# Nanobody substitutions against restriction alleviation protein Lar

The target was the bacterial restriction alleviation protein Lar.

Target sequence: MDITEEIELHDCPICAGAGLIEEEDHGYYVACLDCGSYTGTVGYKDEDGRKQAAERAAMLWNTGKVINSAPGE

Starting nanobody: QVQLVESGGGLVQAGGSLRLSCAASGSISGINAMGWYRQAPGKERELVAAIYRNGNTNYADSVKGRFTISRDNAKNTVYLQMNSLKPEDTAVYYCNFRSFSILGGRLEMESYWGKGTPVTVSS

All structures and changes in binding were computed predictions, not laboratory measurements.

## Ala33→Asn + Ser101→Glu

Neither Ala33 in the binder's CDR1 loop nor Ser101 in CDR3 touched the target consistently. Predicted binding improved after these substitutions, and the mutant became the incumbent, the design on which further changes were made. Asn33 grazed target Cys35 and Asn68, while Glu101 found no lasting partner. Such light contact did not explain the gain.

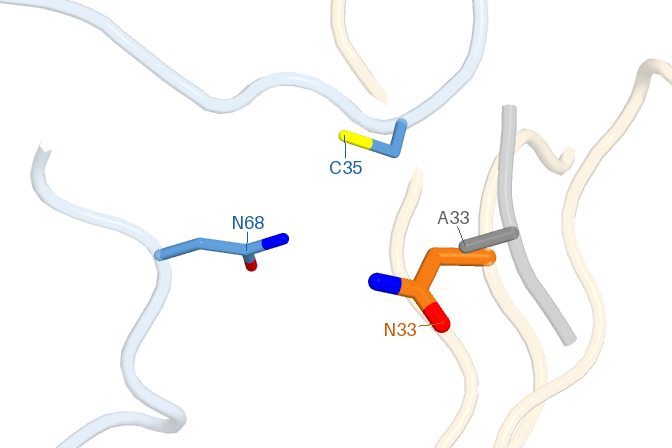
Ala33→Asn near target Cys35 and Asn68, with the old side chain gray, the new one orange and target residues blue. The close-ups each come from a single predicted structure, whose polar contacts are dashed; the description keeps to bonds found in a majority of the models.

## Asn56→Pro + Phe100→Met + Gly105→Lys

In CDR2, Asn56 hydrogen-bonded to the backbone of target Cys15. In CDR3, Phe100 lay against target Cys32 through Gly36, and the Gly105 backbone bonded to target Tyr29. Introduced into the incumbent, the substitutions produced a large predicted loss in binding. No reliable complex emerged. Proline's lack of a hydrogen-bond donor, the missing aromatic ring or the loss of glycine's flexibility could each have contributed.

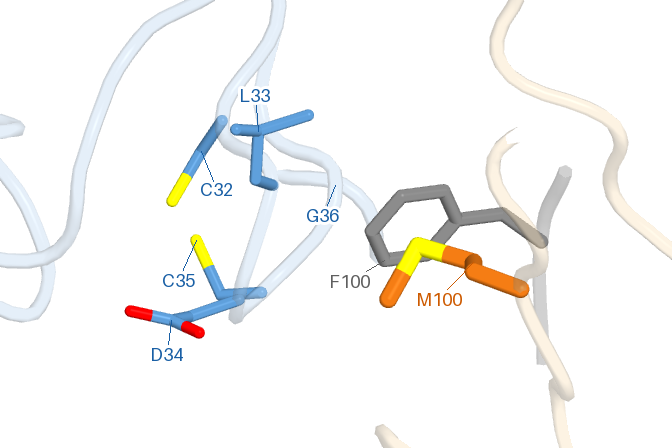
Phe100→Met beside target Cys32 through Gly36.

## Asn56→Ser + Met109→Glu

Asn56 bonded to the target's Cys15 backbone, and Met109 in CDR3 rested on target Tyr38. In terms of predicted binding, this mutant was an improvement over the incumbent and replaced it.

Ser56 kept the bond, and Glu109 formed one to the backbone of target Gly72. Binder Asn32 gained packing against target Leu33 and Asp34, as did framework Tyr37 against target Pro71, although binder Asn54, Asn58 and Phe100 gave up contacts. A better hold on the target's C-terminal tail may have outweighed those losses.

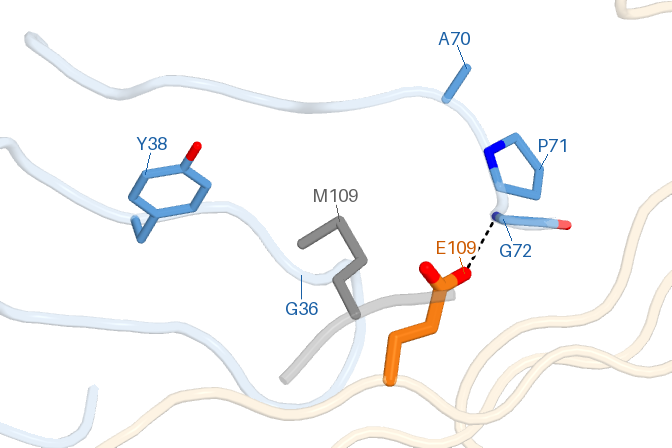
Met109→Glu with target Tyr38, Pro71 and Gly72.

## Asn33→Thr + Ser56→Asn + Phe100→Tyr

Binder Asn33 brushed target Asp34 and Cys35, Ser56 bonded to target Cys15, and Phe100 covered target Leu33 through Gly36. Modelled binding was reduced after these substitutions, so the incumbent stayed.

Thr33, Asn56 and Tyr100 bonded to the target backbone at Asp34, Cys15 and Cys35, respectively. Binder Arg98 gained contact with target Ala70 but lost its bond to target Ser69, and Glu109 let go of target Gly72. The new bonds perhaps failed to compensate for a looser tail.

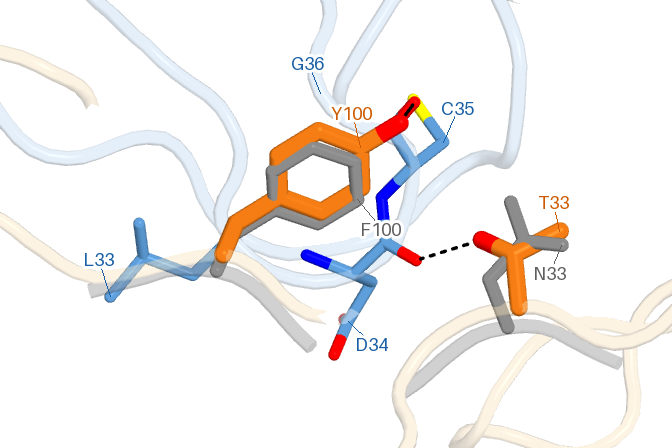
Phe100→Tyr and Asn33→Thr beside target Leu33 through Gly36.

## Gly30→Asp + Asn32→Ser + Met34→Glu

Of these CDR1 residues, only Asn32 engaged the target, lying against its Leu33 and Asp34 and bonding to the Leu33 backbone. In the incumbent, the substitutions produced a predicted gain in binding, and all were carried forward.

Ser32 kept that bond and the contact with target Asp34, while binder Asp30 and Glu34 stayed off the interface. Asn58 regained a bond to the target's Ile14 backbone, and Phe100 lost contact with target Asp34. The benefit may have been indirect, through the shape of CDR1.

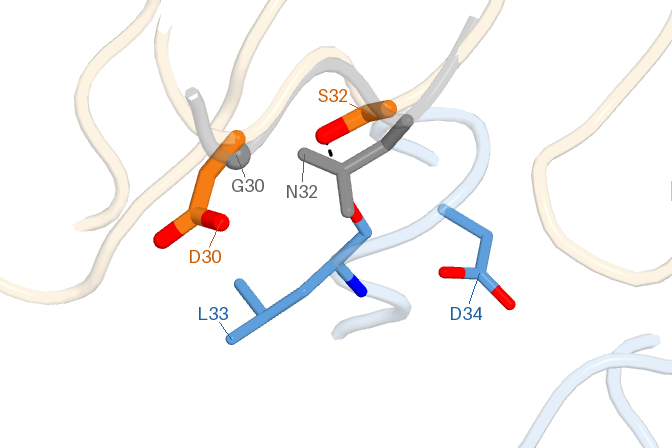
Asn32→Ser and Gly30→Asp with target Leu33 and Asp34.

## Tyr52→Val + Gly104→Asn + Ser111→Asp

Tyr52 in CDR2 spanned target Cys15 and Cys35. In CDR3, Gly104 skimmed target Glu24, and Ser111 touched target Gly72 and bonded to its backbone. For predicted binding, this mutant was a large step backward and was dropped. Its placement on the target was uncertain. Valine may have been too short to span the cysteines, and aspartate may have been repelled by the acidic end of the target's tail.

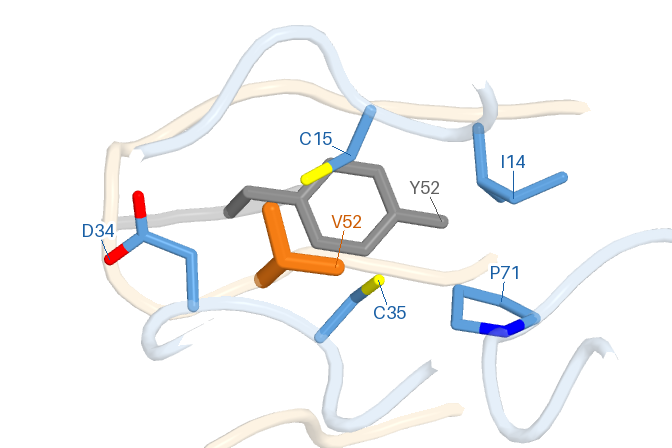
Tyr52→Val near target Cys15, Cys35 and Pro71.

## Glu101→Val + Leu107→Phe + Glu109→Lys

Glu101 lightly touched target Leu33, and Glu109 bonded to target Gly72. Leu107, also in CDR3, sat against target Ala31, Gly36 and Tyr38, its backbone bonded to target Tyr29. Predicted binding fell sharply after the substitutions.

Val101 had no steady partner, Phe107 added packing against target Tyr29 and Leu33, and Lys109 bonded to target Ser69. Framework contacts with the tail rearranged, while binder Asn54 and Ser56 lost their bonds to target Cys15. The binder seemed to have shifted at the expense of CDR2.

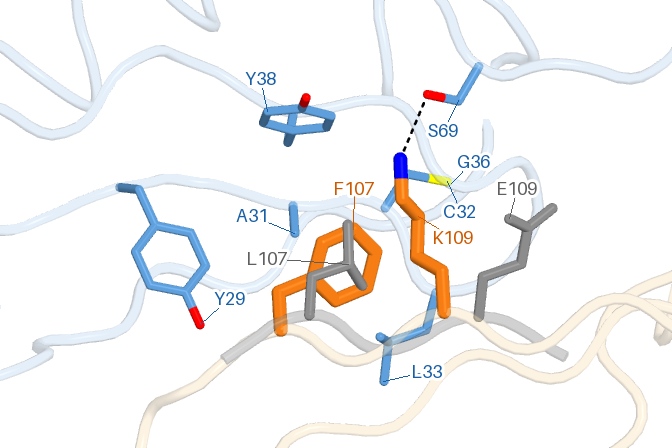
Leu107→Phe and Glu109→Lys with target Tyr29, Leu33, Tyr38 and Ser69.

## Arg98→Leu + Ile102→Glu

In CDR3, Arg98 bonded to the backbone of target Ser69 and leaned on target Pro71, while Ile102 contacted target Glu22 and Leu33. Placed in the incumbent, the pair caused a large computed loss in binding. There was no dependable structure to inspect, but leucine could not supply arginine's hydrogen bond, and glutamate probably put a like charge beside target Glu22.

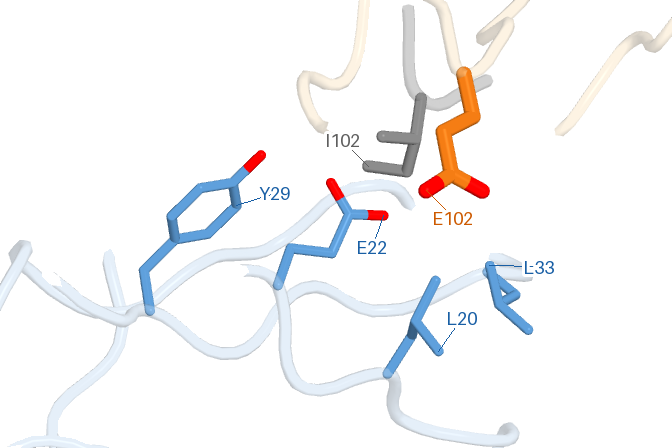
Ile102→Glu among target Leu20, Glu22, Tyr29 and Leu33.

## Ser32→Arg + Tyr52→Leu

Binder Ser32 bonded to target Leu33 and touched target Asp34, and Tyr52 lay across target Cys15 and Cys35. In expected binding, the mutant fell far behind the incumbent.

Arg32 made no lasting contact, and Leu52 touched target Cys15 and Pro71 but not Cys35. Binder Leu47 and Ala50 met the tail, while Tyr37 left it and Ser56 and Asn58 lost their hydrogen bonds. A bulkier residue at 32 and a smaller one at 52 may have tilted the binder.

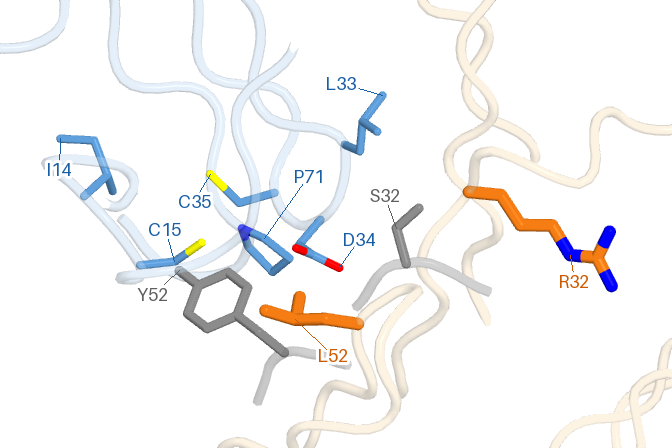
Tyr52→Leu and Ser32→Arg with target Cys15, Leu33, Cys35 and Pro71.

## Phe100→Glu + Leu107→Phe

Phe100 covered target Leu33, Cys35 and Gly36, next to Leu107 on target Ala31, Gly36 and Tyr38. Modelled binding was greatly reduced after these substitutions, and the mutant had no well-defined position on the target. Burying a carboxylate on this largely nonpolar patch was a likely cause, although Phe107 may also have contributed.

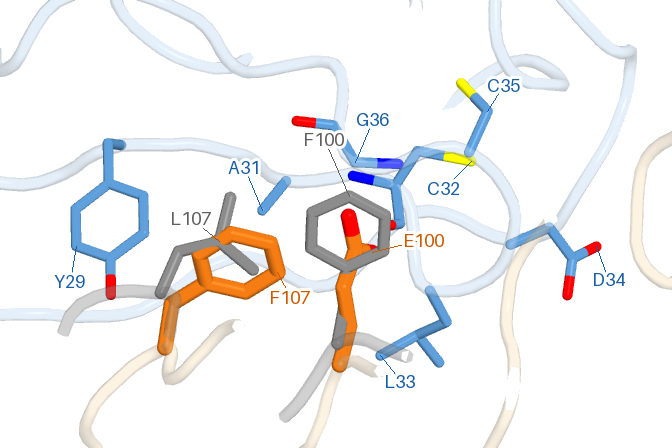
Leu107→Phe and Phe100→Glu near target Tyr29 and Ala31 through Gly36.

## Glu34→Leu + Glu109→Met

Binder Glu34 had no stable target contact, whereas Glu109 bonded to the target's Gly72 backbone. Introduced into the incumbent, these substitutions produced a steep predicted loss in binding.

Neither new side chain engaged the target. Binder Leu47 and Ala50 picked up tail contacts, but Asn96 left target Pro71, and Ser111 and Asn58 lost their bonds to target Gly72 and Ile14. This fitted a role for Glu109 in positioning the tail, though an effect of position 34 could not be excluded.

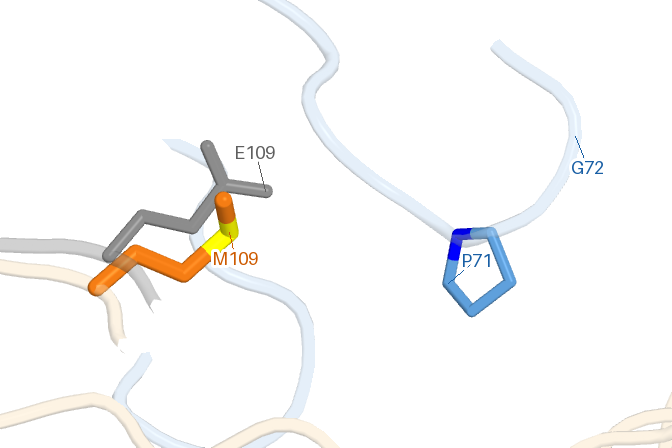
Glu109→Met beside target Pro71 and Gly72.

## Tyr52→Asn + Ile102→Trp

Tyr52 rested on target Cys15 and Cys35, and Ile102 on target Glu22 and Leu33. In terms of computed binding, the pair was a major step back from the incumbent. The complex could not be modelled with confidence. Asparagine probably offered the cysteines too little surface, and tryptophan may have crowded the site that held isoleucine.

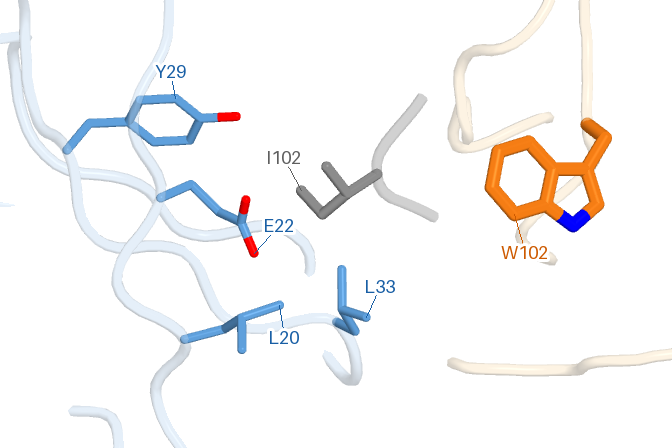
Ile102→Trp, overlaid on the incumbent's pose, with target Leu20, Glu22, Tyr29 and Leu33.

## Ser32→Ala + Tyr52→Ser + Arg53→Lys

Binder Ser32 bonded to target Leu33, Tyr52 bridged target Cys15 and Cys35, and its neighbour Arg53 formed a salt bridge with target Asp34. Predicted binding dropped steeply after the substitutions.

Ala32 still touched target Asp34 but lacked the hydroxyl for a hydrogen bond. Ser52 reached only target Cys15, Lys53 merely grazed target Asp34, and Asn58 lost its bond to target Ile14. Each substitution thinned a contact, so the cost was plausibly shared.

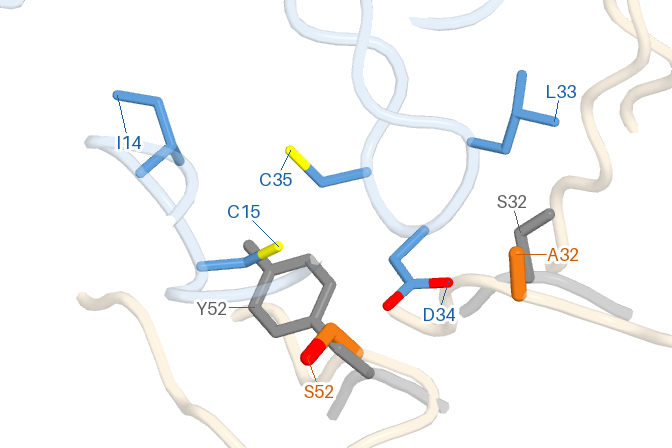
Tyr52→Ser and Ser32→Ala with target Cys15, Leu33, Asp34 and Cys35.

## Asn33→Ser + Arg98→Phe + Ile102→Tyr

In the incumbent, Asn33 bonded to the target's Asp34 backbone, Arg98 held target Ser69 and Pro71, and Ile102 met target Glu22 and Leu33. The substitutions brought a large loss in modelled binding. With no trustworthy pose, the cause remained open: lost hydrogen bonds and crowding by the new rings were both possible.

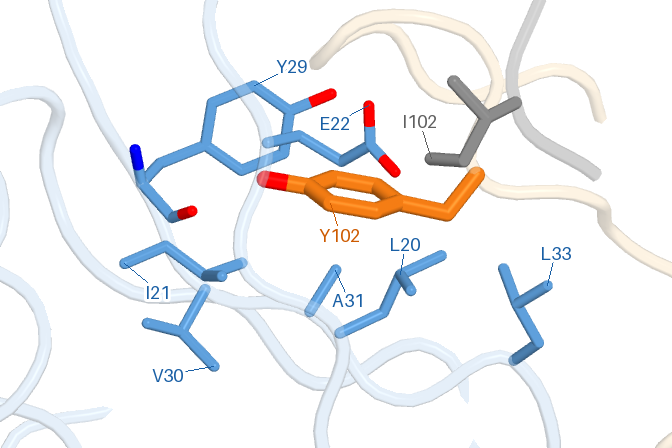
Ile102→Tyr, overlaid on the incumbent's pose, near target Leu20, Glu22, Tyr29 and Leu33.

## Asn33→Pro + Phe100→Tyr

Binder Asn33 and Phe100 shared the target stretch from Leu33 to Gly36, through a hydrogen bond and ring packing, respectively. For predicted binding, this mutant was far worse than the incumbent, and it settled into no clear binding mode. Tyr100 had accompanied a milder loss alongside Thr33 and Asn56, so proline may have added harm by distorting CDR1.

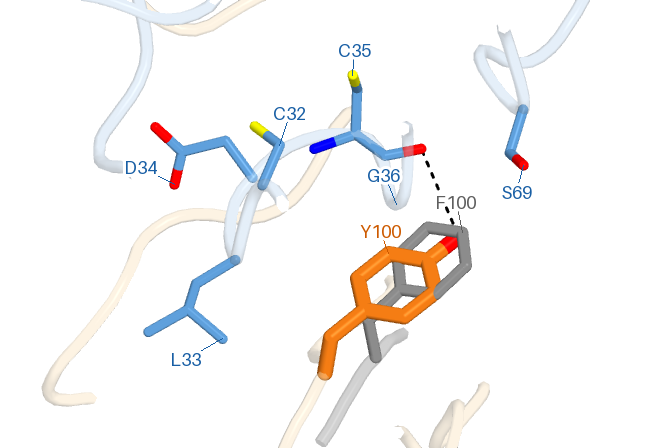
Phe100→Tyr with target Cys32 through Gly36 and Ser69.

## Tyr52→Leu + Phe100→Tyr

Both original rings touched target Cys35, with Tyr52 extending to target Cys15 and Phe100 to target Leu33 and Gly36. Expected binding was much weaker after the substitutions. No contacts could be reliably assigned. Each substitution had appeared in an earlier weaker mutant, suggesting that this surface suited the original pair of rings.

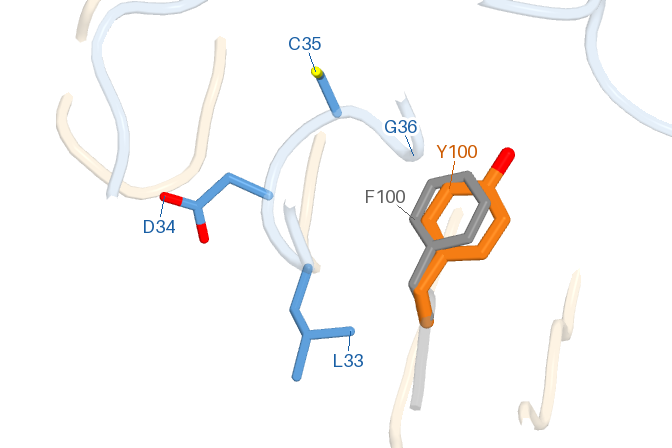
Phe100→Tyr, overlaid on the incumbent's pose, beside target Leu33 through Gly36.

## Phe100→Tyr + Ile102→Val + Ser111→Asn

Phe100 and Ile102 both lay against target Leu33, Ile102 also met target Glu22, and Ser111 bonded to target Gly72. Added to the incumbent, the substitutions produced a large predicted drop in binding.

Tyr100 preserved the ring's packing and bonded to the target's Cys35 backbone, but the shorter Val102 no longer reached target Leu33. Asn111 disengaged, Asn96 left target Pro71, and Glu109 and Trp113 lost their bonds to target Gly72. Releasing the tail probably cost more than the added bond returned.

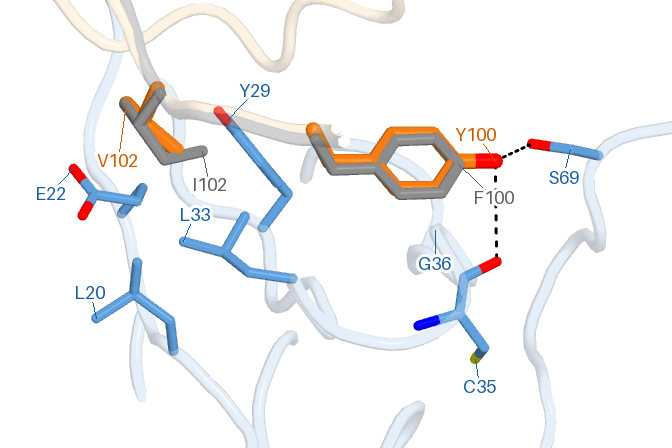
Phe100→Tyr and Ile102→Val with target Glu22, Leu33, Cys35 and Gly36.

## Ser32→Tyr + Ile102→Lys

Binder Ser32 sat against target Asp34 and bonded to target Leu33, while Ile102 touched target Glu22 and Leu33. In modelled binding, the pair was a long step backward, leaving no convincing complex. Tyrosine may have been too large for position 32, and any attraction of lysine to target Glu22 may not have replaced isoleucine's nonpolar packing.

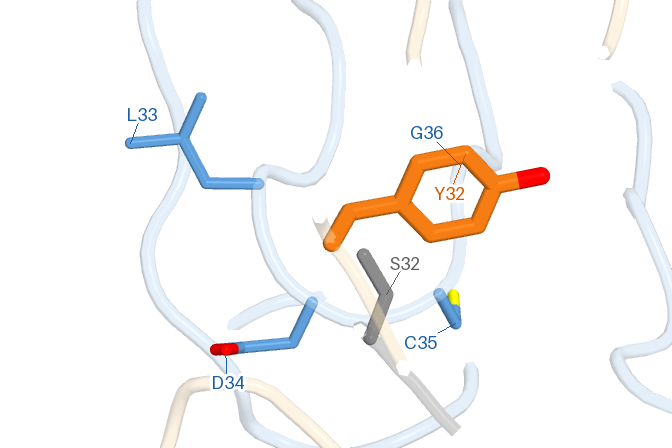
Ser32→Tyr beside target Leu33 through Gly36.

## Arg53→Asn + Asn96→Trp

Arg53 paired with the charge of target Asp34, and Asn96, at the base of CDR3, touched target Pro71. Predicted binding was greatly reduced after these substitutions.

Asn53 only brushed target Asp34. Trp96 stayed on target Pro71, but Ser111 lost its packing and Trp113 its bond at target Gly72, and Asn58 released target Ile14. The missing salt bridge and crowding of the tail were both plausible causes.

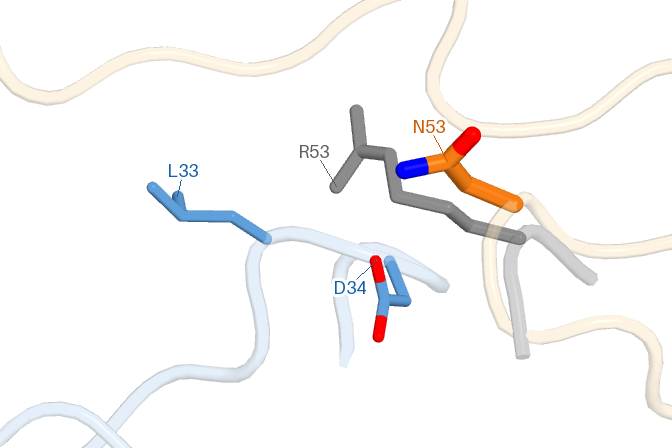
Arg53→Asn near target Leu33 and Asp34.

## The final design and what Lar favored

The best design carried Gly30→Asp + Asn32→Ser + Ala33→Asn + Met34→Glu + Asn56→Ser + Ser101→Glu + Met109→Glu. It was predicted to bind far better than the starting nanobody, with a confidently modelled interface.

Final sequence: QVQLVESGGGLVQAGGSLRLSCAASGSISDISNEGWYRQAPGKERELVAAIYRNGSTNYADSVKGRFTISRDNAKNTVYLQMNSLKPEDTAVYYCNFRSFEILGGRLEEESYWGKGTPVTVSS

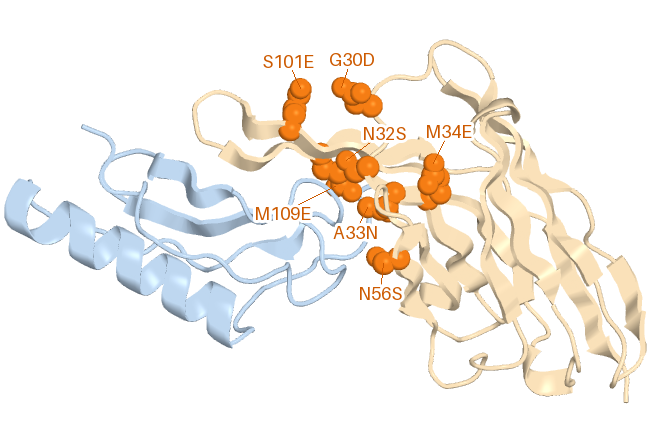
The final complex, with the target pale blue, the binder pale orange and side chains that differ from the start as orange spheres.

Every mutant combined substitutions, so preferences at single positions remained inferences. At the core, the predictions favored aromatic Tyr52 and Phe100 around target Cys15, Leu33 and Cys35, with aliphatic Ile102 and Leu107 against the neighbouring strands. Around them, they favored compact polar residues bonding to the target backbone: Ser32 and Asn33 at target Leu33 and Asp34, and Asn54, Ser56 and Asn58 at target Ile14 and Cys15. Arg53 and the unvaried Arg106 supplied positive charges for target Asp34 and Glu24. The target's tail was held by hydrogen bonds from Arg98, Glu109, Ser111 and Trp113, with Tyr37 and Asn96 against target Pro71.

The predictions disfavored mutants that removed the ring at binder position 52, replaced Phe100 or Ile102 even conservatively, gave up Arg53 or Arg98, added bulk at 32, 96 or 107, or put proline at 33 or 56. They favored keeping both the CDR2 hydrogen bonds and the hold on the target's tail over gaining a new contact elsewhere.